# An N-Acetyltransferase Domain and Its Minibinder: A Worked Example, Variant by Variant

The target was an N-acetyltransferase domain-containing protein from an unclassified Paenibacillus. The binder covered a surface of mixed character. One side was a helix rich in acid, with Glu33, Glu36 and Glu37, and Asp31 in the loop nearby. Next to it lay Trp59, Pro63 and the positively charged Arg66. Further along came a nonpolar stretch around Phe25, Phe53 and Leu82, and then a small polar edge at Ser142 and Gly143.

Target sequence: MYSAPMTVSHAREIARWSYAPPYDFYDMGEDDETVEELMRYTAVLKGDGLFGFYCLGSWAQVPAGRGLGYYREGSGAVDIGLGMNPEHAGRGEGKRFVSYVAAEAVRIASPSLLRLTVASFNLRAKKVYERLGFRVVGKFRSGTAEFEVMELLAREHFPAQTR

The binder was a minibinder, a single small chain. Its first strand and the loop after it ran along the acidic helix, while a later loop, residues 38 to 47, reached Trp59, Arg66 and Ser142.

Starting binder sequence: MKKLKLLKVKKYKSASPSAKYRVSAWFEDEDGNEIKDMNGFSFSVEDKTEEEIFEIVKELLEKIQKQ

Computed backbone of the complex, before any changes:
């Protein structure tokens, strides 16, 4: 796996991804705004194909959670968000992908704390995050969905990194 | 802070792994420049119409600018 700048071709491909229920919650669309948002994210490639994408910082936050104070600045936390190609989902690659993104976040931002927000129904993703040492620290609703905020101490799980 | 006027909002399906919907908002500043914000909001948007979101953002902007 390796990171690359998001291209318009990448963003349009990602926008067309379709997930099996209940993960079709994450289905996007080919709206220009959705593609524009994706252009702010980082592509993750494997071989010659898209494996996933990630974002760091405020784009990884849920607006409702922001208003409720779950993402206060000054904590040394960096929010991560990630999406995996549905063709690779459910094949035991989730932990490796999340570990890759977490390591990239540590390399790029040198956080004291990694943070993510996951829909409560997404038990598959929550299990992967828990196996990596993330712990639930909060819950909130946005519309009809419930979300969980999870945190991981970066220094204890990603000690002194080589360049 | 420059005075801003809200021009329009658009609710769209977010690519964010953490949020299903986001809102783009367009503003005009005192010099007539158009400014787009896609990530500056701190409230639930999934349960609101674009008309409701427009009014919320307009009211927030007015409160900020009265200070």

Nothing here was measured: structures and outcomes alike were computed, each variant being judged by its modelled complex and how well the interface scored. Each variant was built on the parent sequence, meaning the best design so far, and replaced it only if predicted to be better.

1. The first variant combined K13Y, R22L and N39I. In the parent sequence, Lys13 on the first strand lay against Met28 and held Thr34 through its backbone. Arg22, on the second strand, formed a salt bridge with Glu37 and rested on Trp59, though close to the like-charged Arg66. Asn39, in the later loop, hydrogen-bonded to Ser58 and Arg66. The predicted effect was strongly negative, and the parent sequence stayed. The model gave no reliable placement for the new side chains, so no contacts can explain the result. One likely factor was Ile39, which cannot form the side-chain hydrogen bonds that Asn39 made, but the three swaps were not separated.

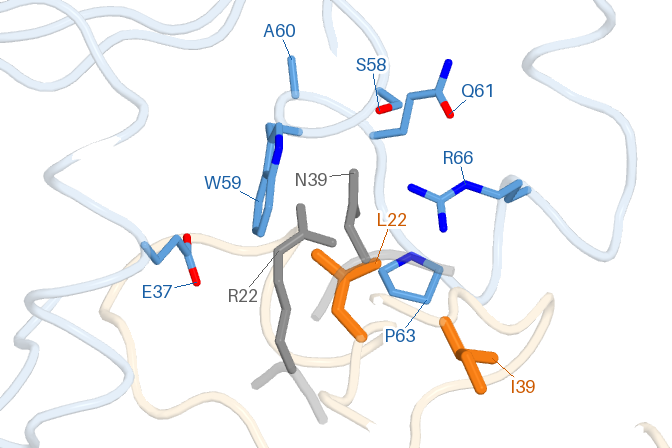
Close-up of R22L and N39I laid onto the earlier design's pose, with the old side chains gray, the new ones orange and target residues including Glu37, Trp59 and Arg66 blue. Here and below, any dashes link polar atoms that lie close in one sampled model; the text goes by what most predictions agree on, which may be fewer bonds.

2. The next variant made one swap, N39Y, at the same loop position. Asn39 touched Ser58, Trp59 and Arg66, bonding to Arg66 through both side chain and backbone. The predicted effect was negative, and Asn39 was kept. Tyr39 only grazed those three residues, and the nearby backbone bond between Phe43 and Pro63 was lost too. Tyrosine can hydrogen-bond, so its much larger size was the likelier problem.

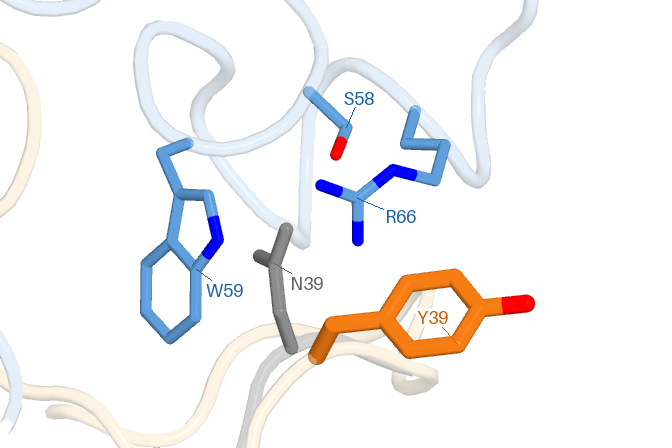
Close-up of N39Y, with Ser58, Trp59 and Arg66 of the target.

3. S44N came next, at the far end of the loop. Ser44 hydrogen-bonded to Ser142 and, through its side chain, to the backbone of Gly143. The predicted effect was neutral, so the parent sequence was left as it was. Asn44 kept the bond to Ser142 and lay against it, but the bond to Gly143 went, as did one from the binder's Glu46 to Ser142. Both residues are small and polar, which probably explains why so little changed.

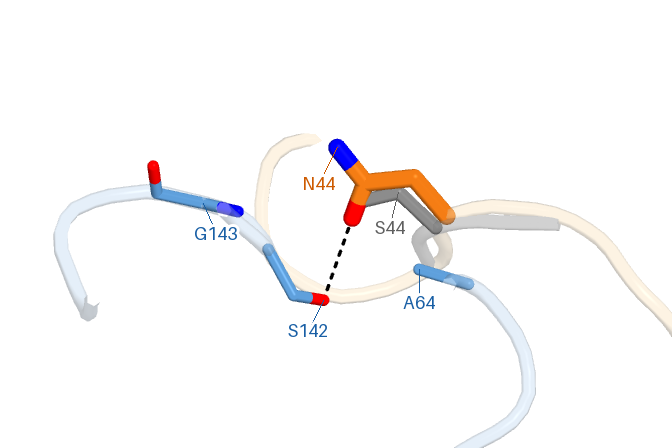
Close-up of S44N, with Ala64, Ser142 and Gly143 of the target.

4. This variant joined A19V + M38F + E46R. Ala19 made only slight contact with Val62 and Pro63. Met38 spanned Glu33, Glu36, Glu37 and Trp59, and Glu46 hydrogen-bonded to Ser142. The combination was predicted to bind less well, and none of it was carried forward. Val19 did settle on Val62 and Pro63, but Phe38 reached only Glu36 and Trp59, and Arg46 had little hold on Ser142. Backbone bonds from Ser42 and Phe43 also disappeared. These losses may have outweighed the added nonpolar contact, though no single swap can be blamed.

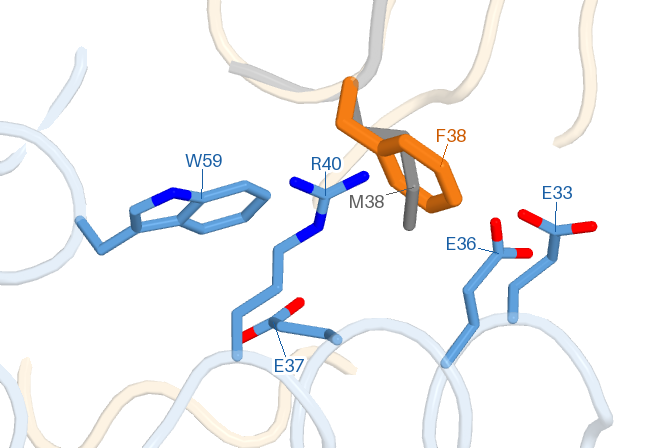
Close-up of M38F, with Glu33, Glu36, Glu37, Arg40 and Trp59 of the target.

5. Y12L changed a residue in the middle of the first strand. Tyr12 lay over Glu33 and Thr34 and hydrogen-bonded to Glu37. The predicted effect was strongly negative, and Tyr12 stayed. Leu12 could not be placed with confidence, so its own contacts are unknown. Since this was the only swap, the loss belongs to it, and the likely reason is that leucine has neither the ring nor the hydroxyl of tyrosine.

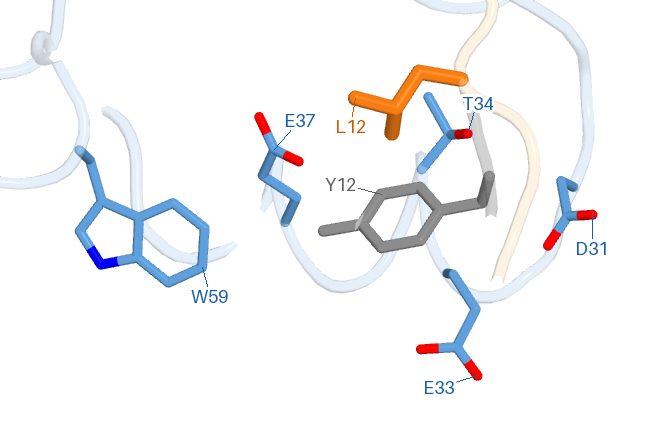
Close-up of Y12L laid onto the earlier design's pose, with Asp31, Glu33, Thr34, Glu37 and Trp59 of the target.

6. Here Y12E, K13H and S24M were tried together. Tyr12 and Lys13 had the contacts already described, and Ser24 on the second strand hydrogen-bonded to Glu33. The variant was predicted to be much weaker, and the parent sequence remained. Glu12 ended up close to Asp31 and Glu33, His13 lost the backbone bond to Thr34, and Met24 touched Glu33 without a hydrogen bond. The salt bridge from Lys36 to Glu33 was lost as well. Repulsion between Glu12 and the target's acids was a probable contributor, alongside two other swaps.

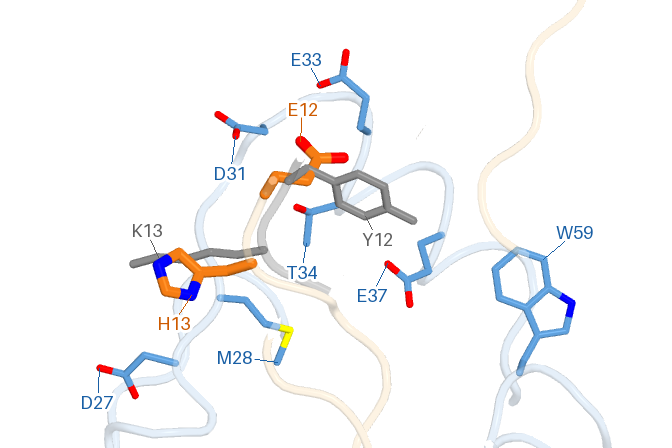
Close-up of Y12E and K13H, with Met28, Asp31, Glu33, Thr34 and Glu37 among the target residues.

7. N39R + S42Y + F43Y altered three residues of the later loop. Besides Asn39 and its bonds, Ser42 touched Arg66 and paired backbone to backbone with Gly67, and Phe43 did the same with Pro63. The predicted effect was strongly negative, so all three swaps were dropped. Arg39 kept only Trp59, Tyr42 still touched Arg66, and Tyr43 made slight contact with Pro63 and Ala64. The listed backbone bonds of this loop were gone. A positive side chain at position 39 probably suited the neighborhood of Arg66 poorly, but the swaps cannot be told apart.

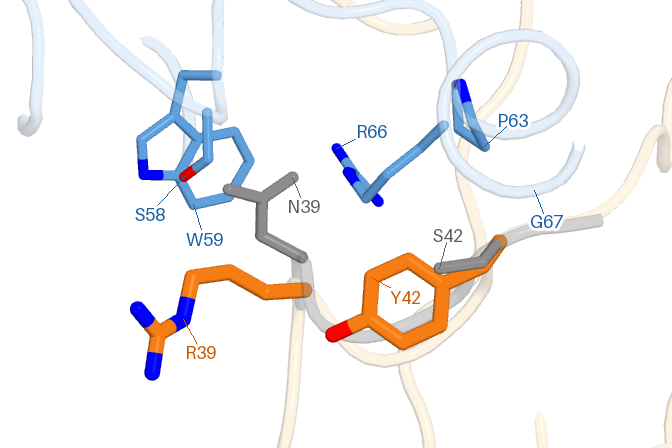
Close-up of N39R and S42Y, with Ser58, Trp59, Pro63, Arg66 and Gly67 of the target.

8. K36A was a single swap on the third strand, where Lys36 formed salt bridges with Glu33 and Glu36. The predicted effect was negative, and Lys36 was retained. Ala36 made no lasting contact with the target, and the salt bridge between Lys10 and Asp31 was lost too. The simplest reading is that an acidic patch lost a positive partner.

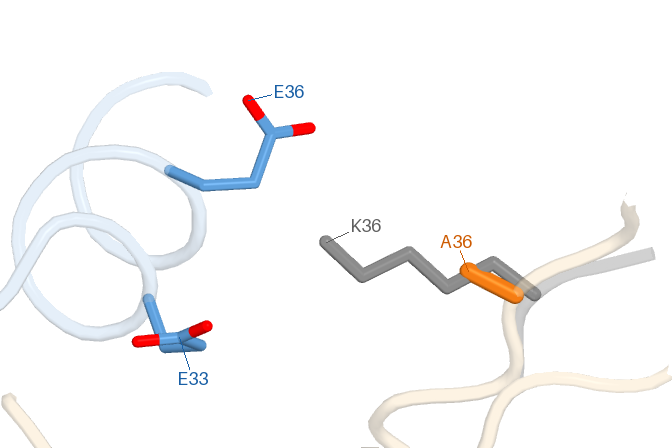
Close-up of K36A, with Glu33 and Glu36 of the target.

9. The next variant carried A15G + K36P + F43V. Ala15 bonded to Glu37 through its backbone and touched Glu37 and Leu38 with its small side chain, while Lys36 and Phe43 had the roles given above. It was predicted to be far weaker, and the parent sequence was unchanged. Gly15 kept its backbone bond but lost the side-chain contact. Pro36 had no stable contact, and Val43 merely brushed Pro63 and Ala64. Loss of the charge at position 36 probably mattered, with an unknown share due to the other two swaps.

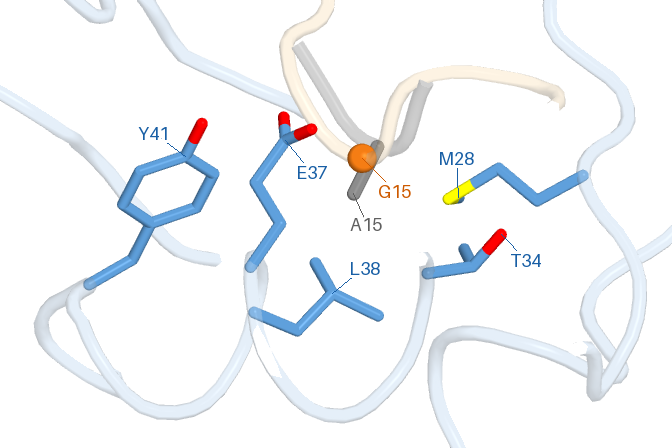
Close-up of A15G, with Met28, Thr34, Glu37, Leu38 and Tyr41 of the target.

10. K13L, M38R and F43D followed as one variant. Lys13 lay against Met28, Met38 lay across the three helix glutamates and Trp59, and Phe43 held Pro63 by its backbone. The predicted effect was strongly negative, and nothing was carried forward. The new side chains had no dependable positions. Arg38 might have been expected to suit the glutamates, so the contacts leave this result unexplained.

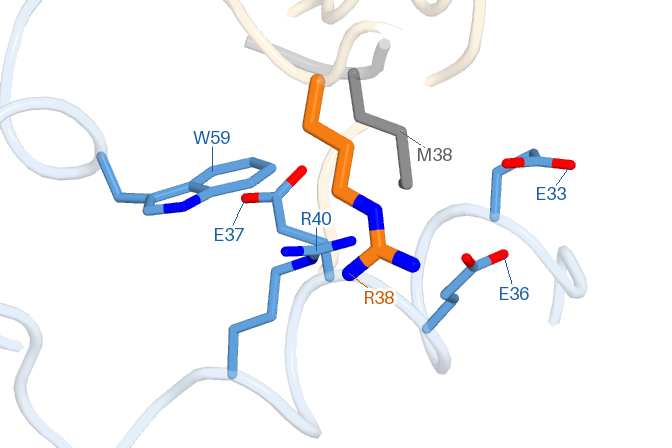
Close-up of M38R laid onto the earlier design's pose, with Glu33, Glu36, Glu37, Arg40 and Trp59 of the target.

11. N39I was then tested alone, replacing the side chain that bonded to Ser58 and Arg66. The predicted effect was strongly negative, and Asn39 stayed. Ile39 had no steady contact with the target, and Phe41 lost its backbone bond to Arg66. A purely nonpolar side chain could not replace the hydrogen bonds of asparagine, which probably accounts for much of the loss.

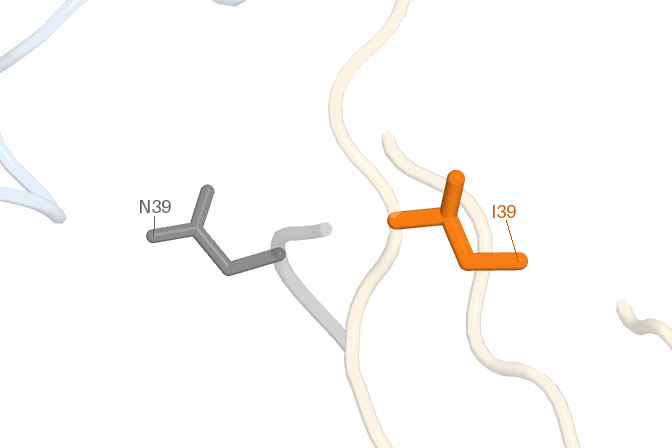
Close-up of N39I, with the old binder laid onto the new pose and no target residue close enough to be drawn.

12. L7V + N39R + S42F was the next combination. Leu7, on the first strand, had no steady contact with the target, while Asn39 and Ser42 both met Arg66. The prediction was negative, and the parent sequence held. Val7 also stayed clear of the target, Arg39 touched only Trp59, and Phe42 lay against Arg66 and Gly67 without the former backbone bond. The lost hydrogen bonds around Arg66 were a likely cause, shared between positions 39 and 42.

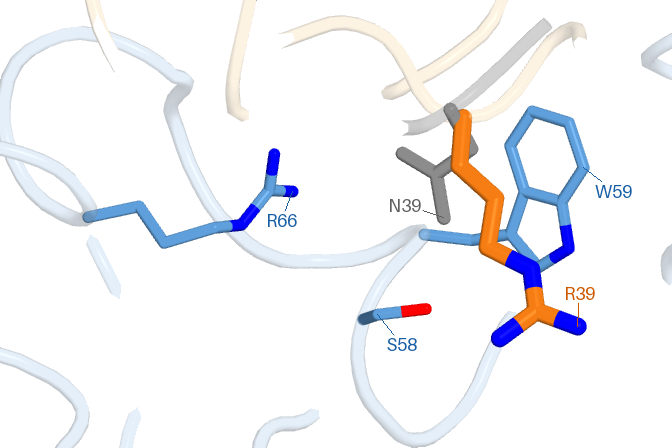
Close-up of N39R, with Ser58, Trp59 and Arg66 of the target.

13. This variant brought together K20R, R22Q and F41W. Lys20 rested on Phe25, Arg22 paired with Glu37 while sitting near Arg66, and Phe41 bonded to Arg66 through its backbone. The predicted effect was positive, and all three swaps entered the parent sequence. Arg20 still covered Phe25, and Trp41 kept the backbone bond. Gln22 touched Glu37, Trp59 and Pro63 only lightly. Ala15 gained contact with Tyr41 and Val45 with Pro63, although Asn39 lost its bonds to Arg66. Removing a positive charge near Arg66 may have helped, but the contacts do not settle which swap mattered.

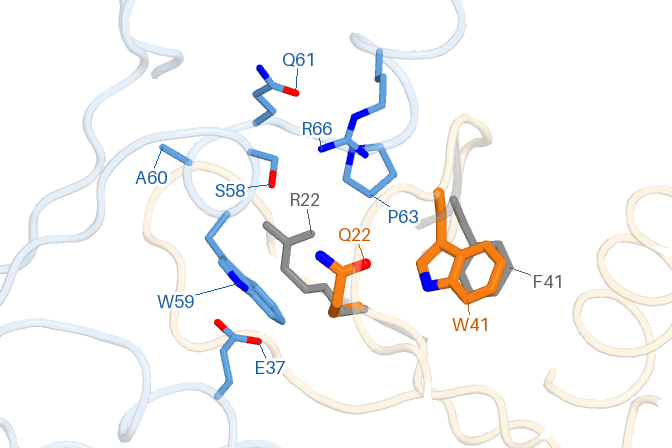
Close-up of R22Q and F41W, with Glu37, Trp59, Pro63 and Arg66 among the target residues.

14. K10Q, K36Y and F43Y were made on the new parent sequence. Lys10 formed a salt bridge with Asp31 and lay on Glu33, Lys36 paired with Glu33 and Glu36, and Phe43 now touched Pro63 and Ala64 only faintly. The predicted effect was strongly negative, and the swaps were discarded. Gln10 hydrogen-bonded to Glu33, Tyr36 made little contact with the glutamates, and Tyr43 did no more than Phe43 had. Two positive charges facing an acidic patch had gone, which is the likeliest reason.

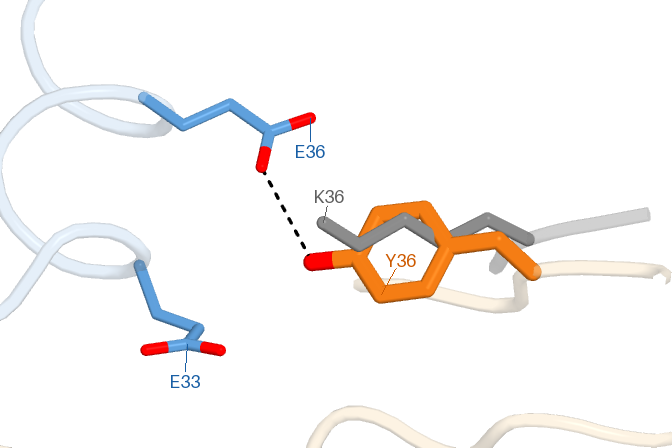
Close-up of K36Y, with Glu33 and Glu36 of the target.

15. P17M was a single swap in the loop after the first strand, where Pro17 touched Phe53, Gly81 and Leu82. The predicted effect was positive, and Met17 joined the parent sequence. It lay against Tyr19, Tyr26, Phe53, Leu82 and Gly83, even though Ser16 and Ser18 each lost a bond to the target's backbone. A longer, flexible nonpolar side chain probably covered this largely nonpolar area better.

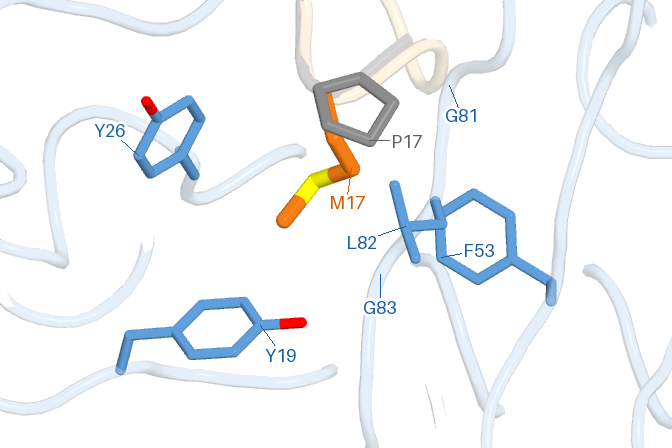
Close-up of P17M, with Tyr19, Tyr26, Phe53, Gly81, Leu82 and Gly83 of the target.

16. The last variant held Y12I + N39E + W41Q. Tyr12 lay on Glu33, Thr34 and Glu37 and bonded to the last of these. Asn39 bonded to Ser58 and rested on Trp59, and Trp41 held Arg66 by its backbone. The predicted effect was strongly negative, and the parent sequence stood. None of the new side chains had a trustworthy position. Ile12 lacks the ring and hydroxyl of tyrosine, a plausible part of the loss, but the three swaps remain entangled.

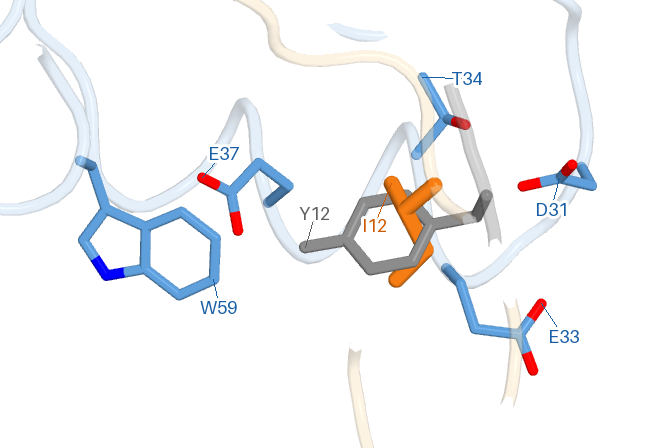
Close-up of Y12I, with Asp31, Glu33, Thr34, Glu37 and Trp59 of the target.

The overall best was therefore the parent sequence with P17M + K20R + R22Q + F41W, predicted to be better than the starting design.

Final binder sequence: MKKLKLLKVKKYKSASMSARYQVSAWFEDEDGNEIKDMNGWSFSVEDKTEEEIFEIVKELLEKIQKQ

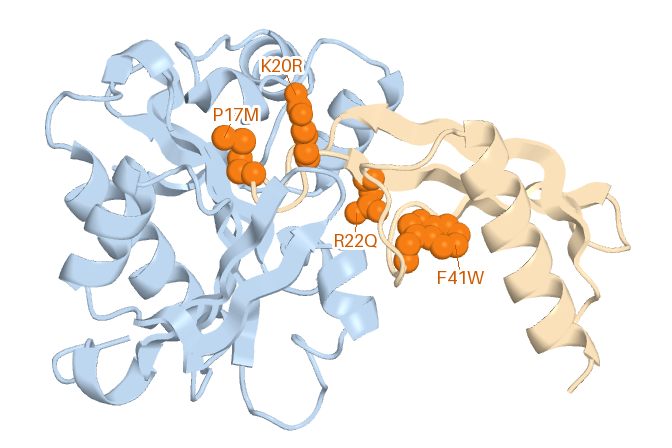
The whole final complex, with the target pale blue, the binder pale orange and the side chains that differ from the start shown as orange spheres.

**What this target wants from a binder**

The predictions favored positive charge against the acidic helix. Lys36 had the clearest support, since alanine alone was worse there. Lys10 seemed to play a similar part beside Asp31, though it was changed only in company. Position 12 favored tyrosine: leucine alone was strongly negative, and a negative charge there looked unwise. Position 39 favored a small polar side chain, as both tyrosine and isoleucine failed alone, and arginine did no better in combinations.

Position 17 favored a long, flexible nonpolar side chain over the nonpolar patch. Position 44 tolerated either serine or asparagine. Arginine at 20, glutamine at 22 and tryptophan at 41 worked as a set, so their separate value is unknown. Changes at 38 and 43 appeared only in losing combinations, which is a reason for caution there rather than a firm rule. In short, the predictions advised against removing positive charge near the glutamates, adding negative charge there, or placing bulky or purely nonpolar side chains at position 39.